Student: What surface does this antibody Fv cover on its target, a BON domain-containing protein from Sphingobacteriaceae?

Target: MGLFDQVNKAVVNQQQQNNYGDVLKKAGINIPNLWVQDVDGTLTIAGTVPDMQTAEKAVAALKSQPGVVNVFNLLEMEDLTSKNIKMKVITQSSNLNIRKGPGTDYEIVGKAKHESQVQLIKKMYNDWYYVRTEDGVEGFSSANYLQGI

Starting Fv: VH: EVQLVESGPALVKPTQTLTLTCSFSGFSLTRIFATVSWIRQPPGKALEWLALIMNLPFEEYITYSSSLKTRLTISKDTSKSQVVLTMTNMDPVDTATYYCARSKINFAENKWAIDLWGRGTLVTVSS VL: QPVLTQPPSASGTPGQRVTISCSGSSSNIGSLGVSWYQQVPGTAPKLLIYGNDERPSGVPDRFSGSKSATSASLAISGLQSEDEADYYCAALDSSGSLRVVFGGGTKLTVL

Modelled complex:
């Protein structure tokens, strides 16, 4: 179902959002743009939280629920576009891969040139940054190869 | 700072395809549930929603007005900070002001609203 | 026909309280609530009420909203001449794919 119907409403399960939203609310955590998917006790949580402590508390609250086997954390920090932050690509010699998601298993959608600058758009809590290259490519890159200017 | 700006042709001939661009600044569409809609308003008439595109983890969620579905395509280009609507086979009855608009959704609290509107762009369909 | 039903017009004199109704269903107002928009002629709509009864910053407290199971009401107390505008209710309908639905609009005249 979900793999074949990427624009289908079935991907957005409102009852799951309500249920896990209540769990987080009881733990004192408010994530207005919360998204949670539960596949046989493997949860994926996404949304925007202000700091690592809040992200860790949210994951812990979900892990404590009956039937939860694992929690995959895709929580993110606030968008930084308005701050216009630039970072330098600090690879040794190669161009830096820009990916569709925050991990090495995601499809490469472009590259940032060695020693070029990228604009920092947002940070993930797993040391992946969402960036925009000088050529206008947007996507995720490992923070290990980026340095603040 | 935070704004949406519609652009496109002011005059379109019948049967032509309309392409409208919504350029946004001061925010990003990478945030979970970030949503942009296109809405039109014929002169002197009510608002009519056309389409939305909403950001989900690893995919986009797209819906269309049921009556116009076969004529509409919405897409986004995050590298250009744009959302694009195309509408095929334009007719004089499609003359309207076209708005792009941002909405926010909180499914956990059962709340939704359009919190930012563009100025709108008038599209006249005439021979 | 609009999915949400509003009266086509309303009127009042300065200082009065006016209400505008919005009738929907369990799949829209009853699911994700209602929001209200003010549109002064020649301008884009402006968010007036969200989350059924919440006012964004800058909206006077004489505007208030309420909701019952499948219907909603906008109230304007202390009516002023600048309140003369079109008012729309809107909701996100969840009966199938998520779709935005608007009311037909209410033209408010200040006498």
């Amino acid at each position: 179902m979900g793999l074949f119907d990427q624009v289908n409403k079935a991907v957005v399960n409102q009852q799951q959002q309500n249920n896990y939203g209540d769990v987080l609310k009881k733990a004192g955590i408010n994530i207005p743009n919360l998204w949670v998917q539960d596949v046989d006790g493997t949860l994926t949580i996404a949304g925007t939280v202000p700091d690592m402590q809040t992200a860790e508390k949210a994951v812990a609250a979900l892990k404590s629920q009956p039937g939860v086997v694992n929690v995959f954390n895709l929580l993110e920090m606030e968008d930084l576009t308005s701050k216009n932050i630039k970072m330098k690509v600090i690879t040794q010699s190669s161009n830096l891969n820009i990916r569709k998601g925050p991990g090495t298993d995601y499809e490469i959608v472009g590259k940032a040139k060695h020693e070029s600058q990228v604009q920092l758009i947002k940070k993930m809590y797993n040391d992946w940054y969402y960036v925009r290259t000088e050529d206008g490519v947007e996507g995720f890159s490992s923070a290990n190869y980026l340095q603040g200017i | 700072e935070v704004q949406l700006v519609e652009s496109g042709p002011a005059l379109v001939k019948p049967t032509q395809t309309l392409t409208l661009t919504c350029s946004f600044s001061g925010f990003s569409l990478t945030r979970i549930f970030a949503t942009v809609s296109w809405i039109r308003q014929p002169p002197g008439k009510a608002l009519e929603w056309l389409a939305l595109i909403m950001n989900l983890p690893f995919e986009e969620y797209i819906t269309y007005s049921s009556s116009l579905k076969t004529r509409l395509t919405i897409s986004k280009d995050t590298s250009k900070s744009q959302v694009v609507l195309t509408m095929t086979n334009m007719d004089p009855v499609d003359t309207a002001t076209y708005y792009c608009a941002r909405s926010k959704i909180n499914f956990a609290e059962n709340k939704w609203a359009i919190d930012l509107w563009g100025r709108g762009t008038l599209v006249t369909v005439s021979s | 026909q609009p999915v949400l039903t509003q009266p086509p017009s309303a009127s009042g004199t300065p200082g009065q309280r006016v209400t505008i109704s919005c009738s929907g269903s369990s799949s829209n107002i009853g699911s994700l609530g209602v929001s209200w928009y003010q549109q002064v002629p020649g301008t884009a709509p402006k968010l007036l009420i969200y989350g059924n009864d919440e006012r964004p910053s800058g909206v006077p407290d004489r505007f208030s909203g309420s909701k019952s199971a499948t219907s909603a009401s906008l109230a304007i107390s202390g009516l002023q001449s600048e309140d003369e505008a079109d008012y729309y209710c809107a909701a996100l309908d969840s009966s199938g794919s998520l779709r935005v639905v608007f009311g037909g609009g209410t033209k408010l005249t200040v006498l």

Tutor: It covers a helical stretch around N8 and Q14, strand residues W35 and A46, and loops bearing D79 and Y106. Every structure and binding outcome here is predicted, not measured. Target residues have no prefix; the binder's heavy and light chains take H: and L:, each numbered sequentially.

Student: After H:N110G, does the binder bind more or less avidly?

Tutor: More avidly, the prediction suggests. In CDR-H3, asparagine hydrogen-bonds to Q14 and N18, while glycine just grazes Q14. Elsewhere, H:S79 gains contact with R132 and L:L98 with N8. Those hydrogen bonds seem dispensable, and the binder may settle differently without them. This mutant becomes the template.

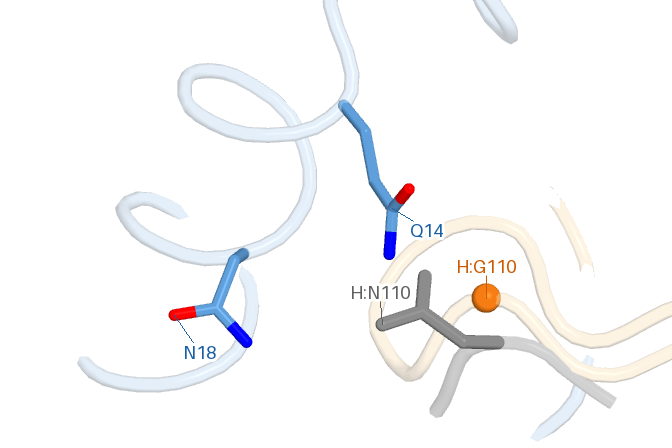
H:N110G beside Q14 and N18, with the old side chain gray, the new residue orange and target residues blue. Only one of the repeated predictions is pictured each time, with dashes for its possible hydrogen bonds; only those that persist from model to model count as bonds in the text.

Student: Tell me if L:G96A compromises binding.

Tutor: No, predicted binding is intact. This CDR-L3 residue hydrogen-bonds to N8 through its backbone, which alanine does equally well. The template stays.

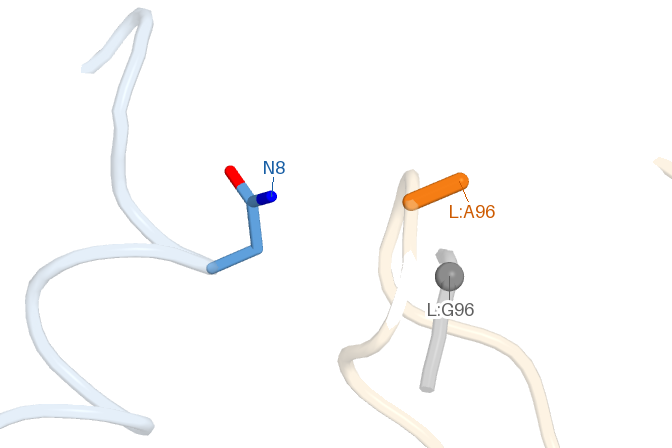
L:G96A beside N8.

Student: Is L:L98D expected to be affinity-enhancing or affinity-reducing?

Tutor: Expected to be neither. The CDR-L3 leucine lies against N8 and V11, whereas aspartate finds no lasting partner. Heavy-chain contacts shuffle, with H:P57 trading F4 for L74, which may compensate. The change is not kept.

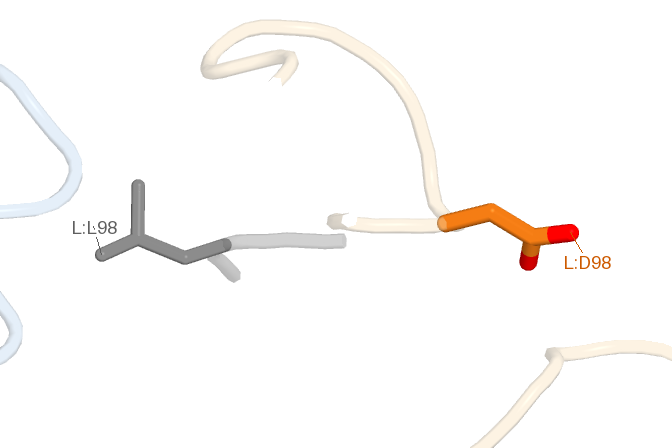
L:L98D, with the old binder superimposed on the new pose and no target residue near enough to draw.

Student: If H:F58Y, H:I105P, H:F107L and L:S31G were adopted, would they be worth keeping?

Tutor: No, predicted binding declines sharply, and the binder cannot be placed reliably. In the template, H:F58 of CDR-H2 nestles against L74, G101, P102, Y106 and F140, and H:F107 of CDR-H3 against V7, V11, Q17 and W35. The other two positions make only glancing contact. Disturbing two largely hydrophobic patches could be costly, but no single change can be blamed.

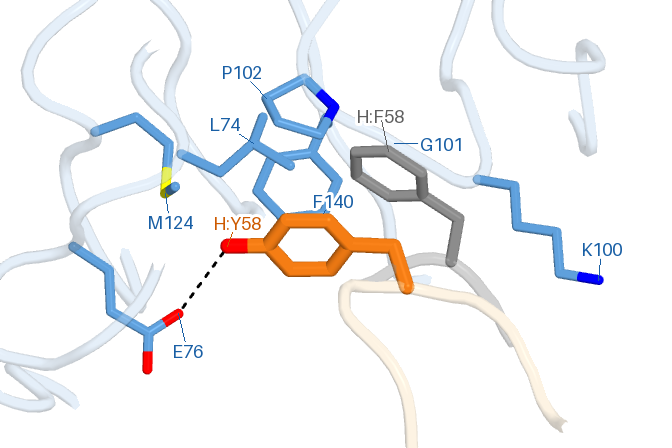
H:F58Y among target residues including L74, P102 and F140.

Student: After H:F58R, H:Y61D, H:A108P and L:L98I, is binding more or less avid?

Tutor: Far less avid, by prediction, with no dependable pose. Arginine brings charge to the phenylalanine's patch, and proline constrains H:A108, whose backbone hydrogen-bonds to N18 in the template. H:Y61 and L:L98, both near N8, change too, so the cause is unresolved.

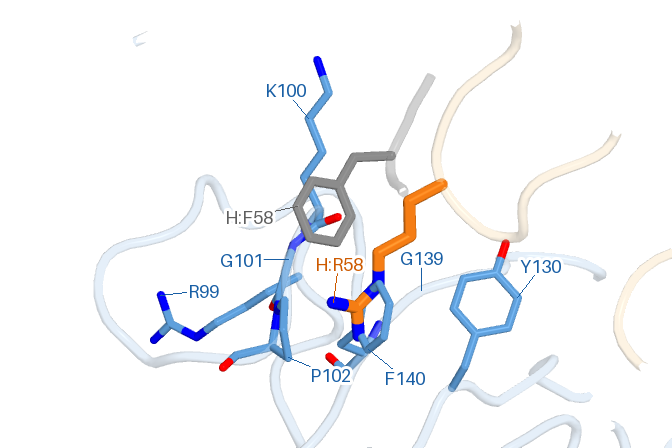
H:F58R near K100, P102 and F140, with the mutant superimposed on the template's pose.

Student: Tell me if H:N106H with H:G110N compromises binding.

Tutor: No, computed binding holds level. Histidine replaces a hydrogen bond to the P32 backbone with packing against P32 and N33. The restored asparagine bonds to Q14, while H:V32's position, still isoleucine here, loses its backbone bond to N33. These trades may cancel, so glycine's advantage could depend on its neighbours. The template stays.

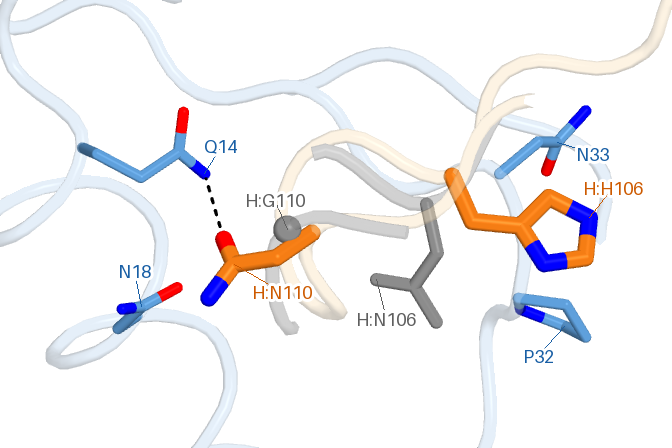
H:N106H and H:G110N with Q14, N18, P32 and N33.

Student: Are H:I105L and H:F107P expected to enhance or reduce affinity?

Tutor: Expected to reduce it greatly, leaving no trustworthy pose. H:I105 only skims P32 and N33, so I suspect the proline, which removes the ring lying on V7, V11 and W35 and restricts the loop. The pair does not isolate that effect, though.

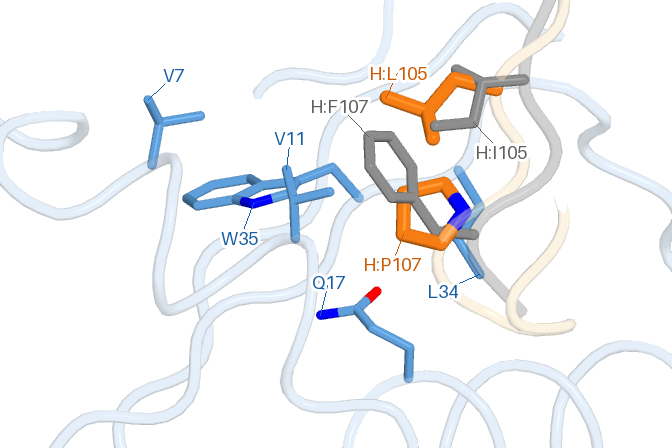
H:F107P and H:I105L with V7, V11, Q17, L34 and W35.

Student: Would H:R31Y with H:N106R be worth adopting?

Tutor: Not especially; predicted binding barely changes. In CDR-H1, arginine and tyrosine alike only brush the area around E76 and D79. The arginine at H:106 gives up the hydrogen bond to P32, and H:S28 loses packing on D79. Neither changed position looks like an anchor.

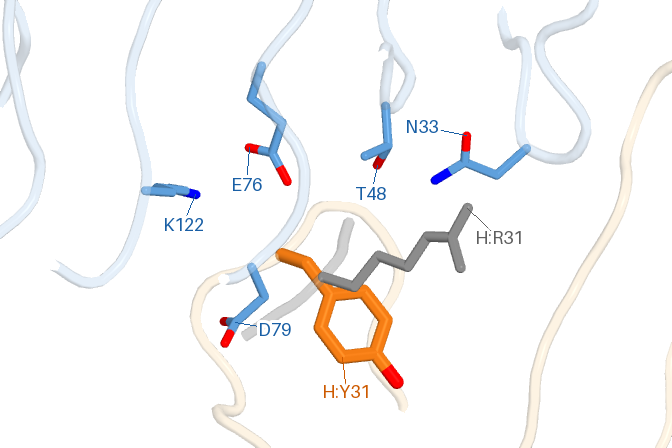
H:R31Y near E76, D79 and K122.

Student: After H:F58L, does the binder bind more or less avidly?

Tutor: Apparently neither; modelled binding looks unchanged. Leucine reaches P102, Y106 and F140 only lightly, where phenylalanine fits closely. A smaller hydrophobic side chain evidently suffices, but the template keeps its ring.

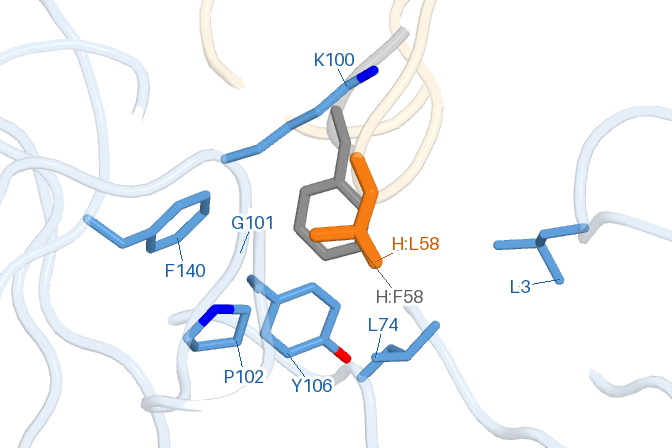
H:F58L near P102, Y106 and F140.

Student: Tell me if L:L98M compromises binding.

Tutor: No, it is predicted to be intact. Methionine grazes V7 and N8 instead of resting on N8 and V11. With aspartate also tolerated, this position seems to contribute little. Leucine stays.

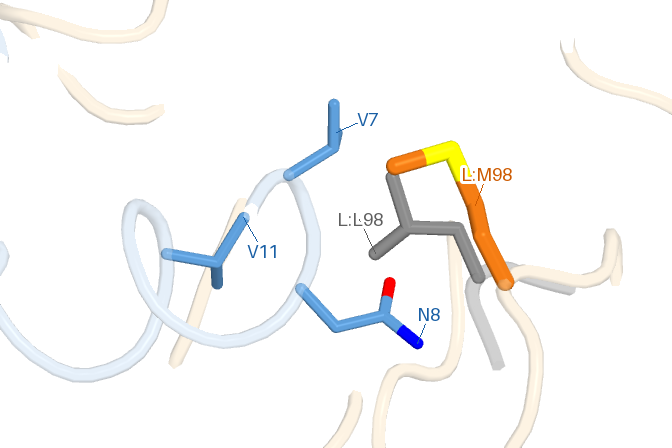
L:L98M near V7, N8 and V11.

Student: Are H:P57K and H:F58Y expected to be enhancing or reducing?

Tutor: Expected to be neither, although the pose differs. Lysine meets W35 where proline met F4, and tyrosine leaves the P102 patch for N33 and W35. So this says little about how tyrosine suits the original patch. Neither change is kept.

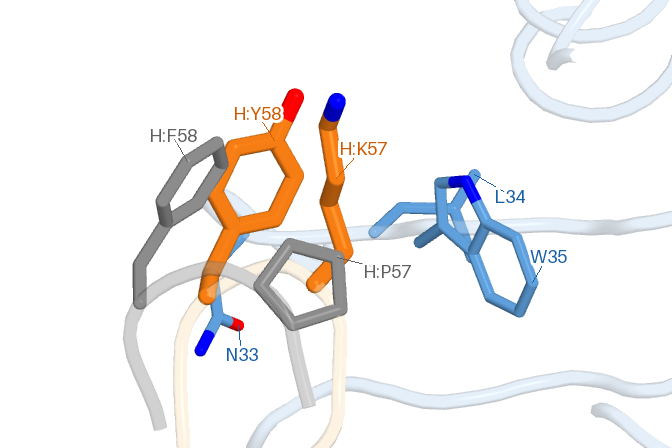
H:F58Y and H:P57K near N33, L34 and W35, with the old binder superimposed on the new pose.

Student: If H:I32V and L:S31V were adopted, would they be worth keeping?

Tutor: Yes, predicted binding improves. In CDR-H1, valine preserves isoleucine's backbone bonds to N33 and E76 and its packing on G47 and E76. In CDR-L1, valine rests on V11, which serine hardly reaches, and H:P57 also gains L74. The hydrophobic match with V11 is a plausible reason, but the credit belongs to the pair. Both enter the template.

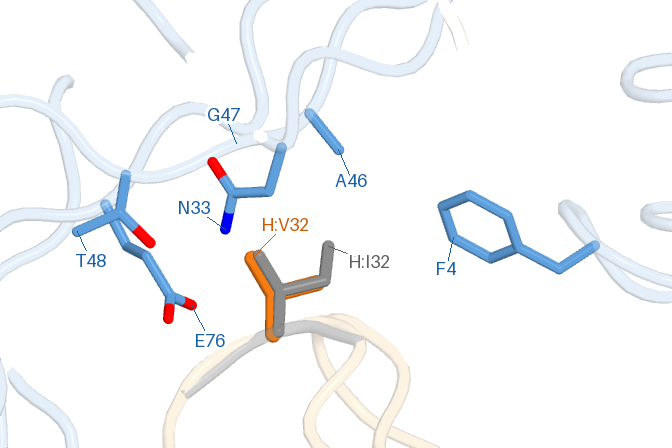
H:I32V near N33, G47 and E76.

Student: After H:S28Y, H:F58I, H:I105W and H:N106S, is binding more or less avid?

Tutor: More avid, according to the prediction. In CDR-H1, tyrosine exchanges serine's hydrogen bond to D79 for broader packing across D79, T81 and S82. Isoleucine retains only Y106 from the phenylalanine's patch, while tryptophan and serine remain peripheral near P32. L:V31 and L:L32 gain V12, though backbone bonds to N33 and Q14 disappear. The added packing may outweigh the losses, with no change separable. All four join the template.

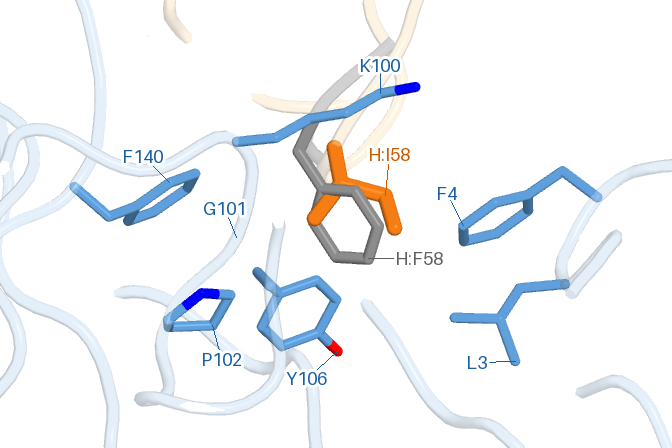
H:F58I near P102, Y106 and F140.

Student: Tell me if H:F33I compromises binding.

Tutor: Yes, predicted binding is severely compromised, and no credible pose remains. This CDR-H1 phenylalanine sits against W35 and A46. Isoleucine is hydrophobic too, so the patch probably needs the ring's reach and flat face. Phenylalanine stays.

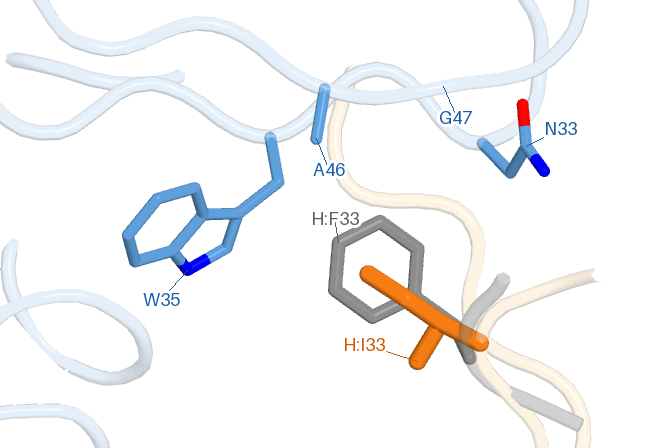
H:F33I near W35 and A46, with the mutant superimposed on the template's pose.

Student: Which design comes out best overall?

Tutor: The template carrying H:S28Y, H:I32V, H:F58I, H:I105W, H:N106S, H:N110G and L:S31V. It is predicted to bind far better than the start, with moderate confidence in its interface.

Final Fv: VH: EVQLVESGPALVKPTQTLTLTCSFSGFYLTRVFATVSWIRQPPGKALEWLALIMNLPIEEYITYSSSLKTRLTISKDTSKSQVVLTMTNMDPVDTATYYCARSKWSFAEGKWAIDLWGRGTLVTVSS VL: QPVLTQPPSASGTPGQRVTISCSGSSSNIGVLGVSWYQQVPGTAPKLLIYGNDERPSGVPDRFSGSKSATSASLAISGLQSEDEADYYCAALDSSGSLRVVFGGGTKLTVL

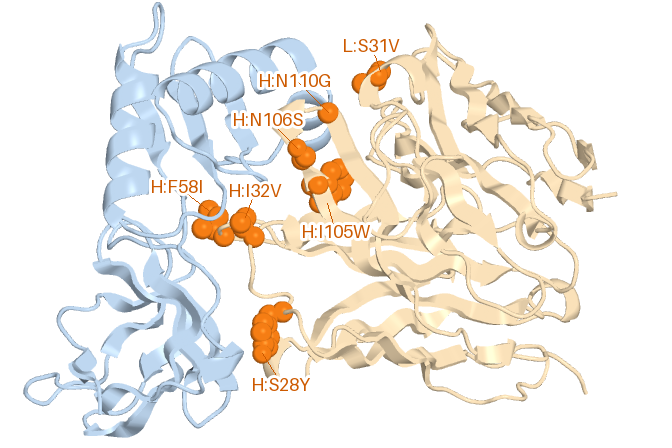
The final complex, with the target pale blue, the binder pale orange and side chains that differ from the start as orange spheres.

Student: What does this target want from a binder?

Tutor: The predictions favor aromatic rings beside W35: most clearly H:F33, and probably H:F107, which is replaced only alongside other changes. They favor a hydrophobic side chain at H:58 facing Y106, though it need not be aromatic. As parts of combined changes, they also favor tyrosine at H:28 over D79 and valine at L:31 against the helix near V12.

Polar links persist from H:E109 to K25, H:T78 to E138 and the H:V32 backbone to E76, though their worth is untested. Glycine suits H:110, while L:98 and H:106 accept varied side chains. The predictions argue against trimming H:F33 and, less certainly, against prolines at H:105, H:107 or H:108, each of which appears only in a mutant that loses its pose.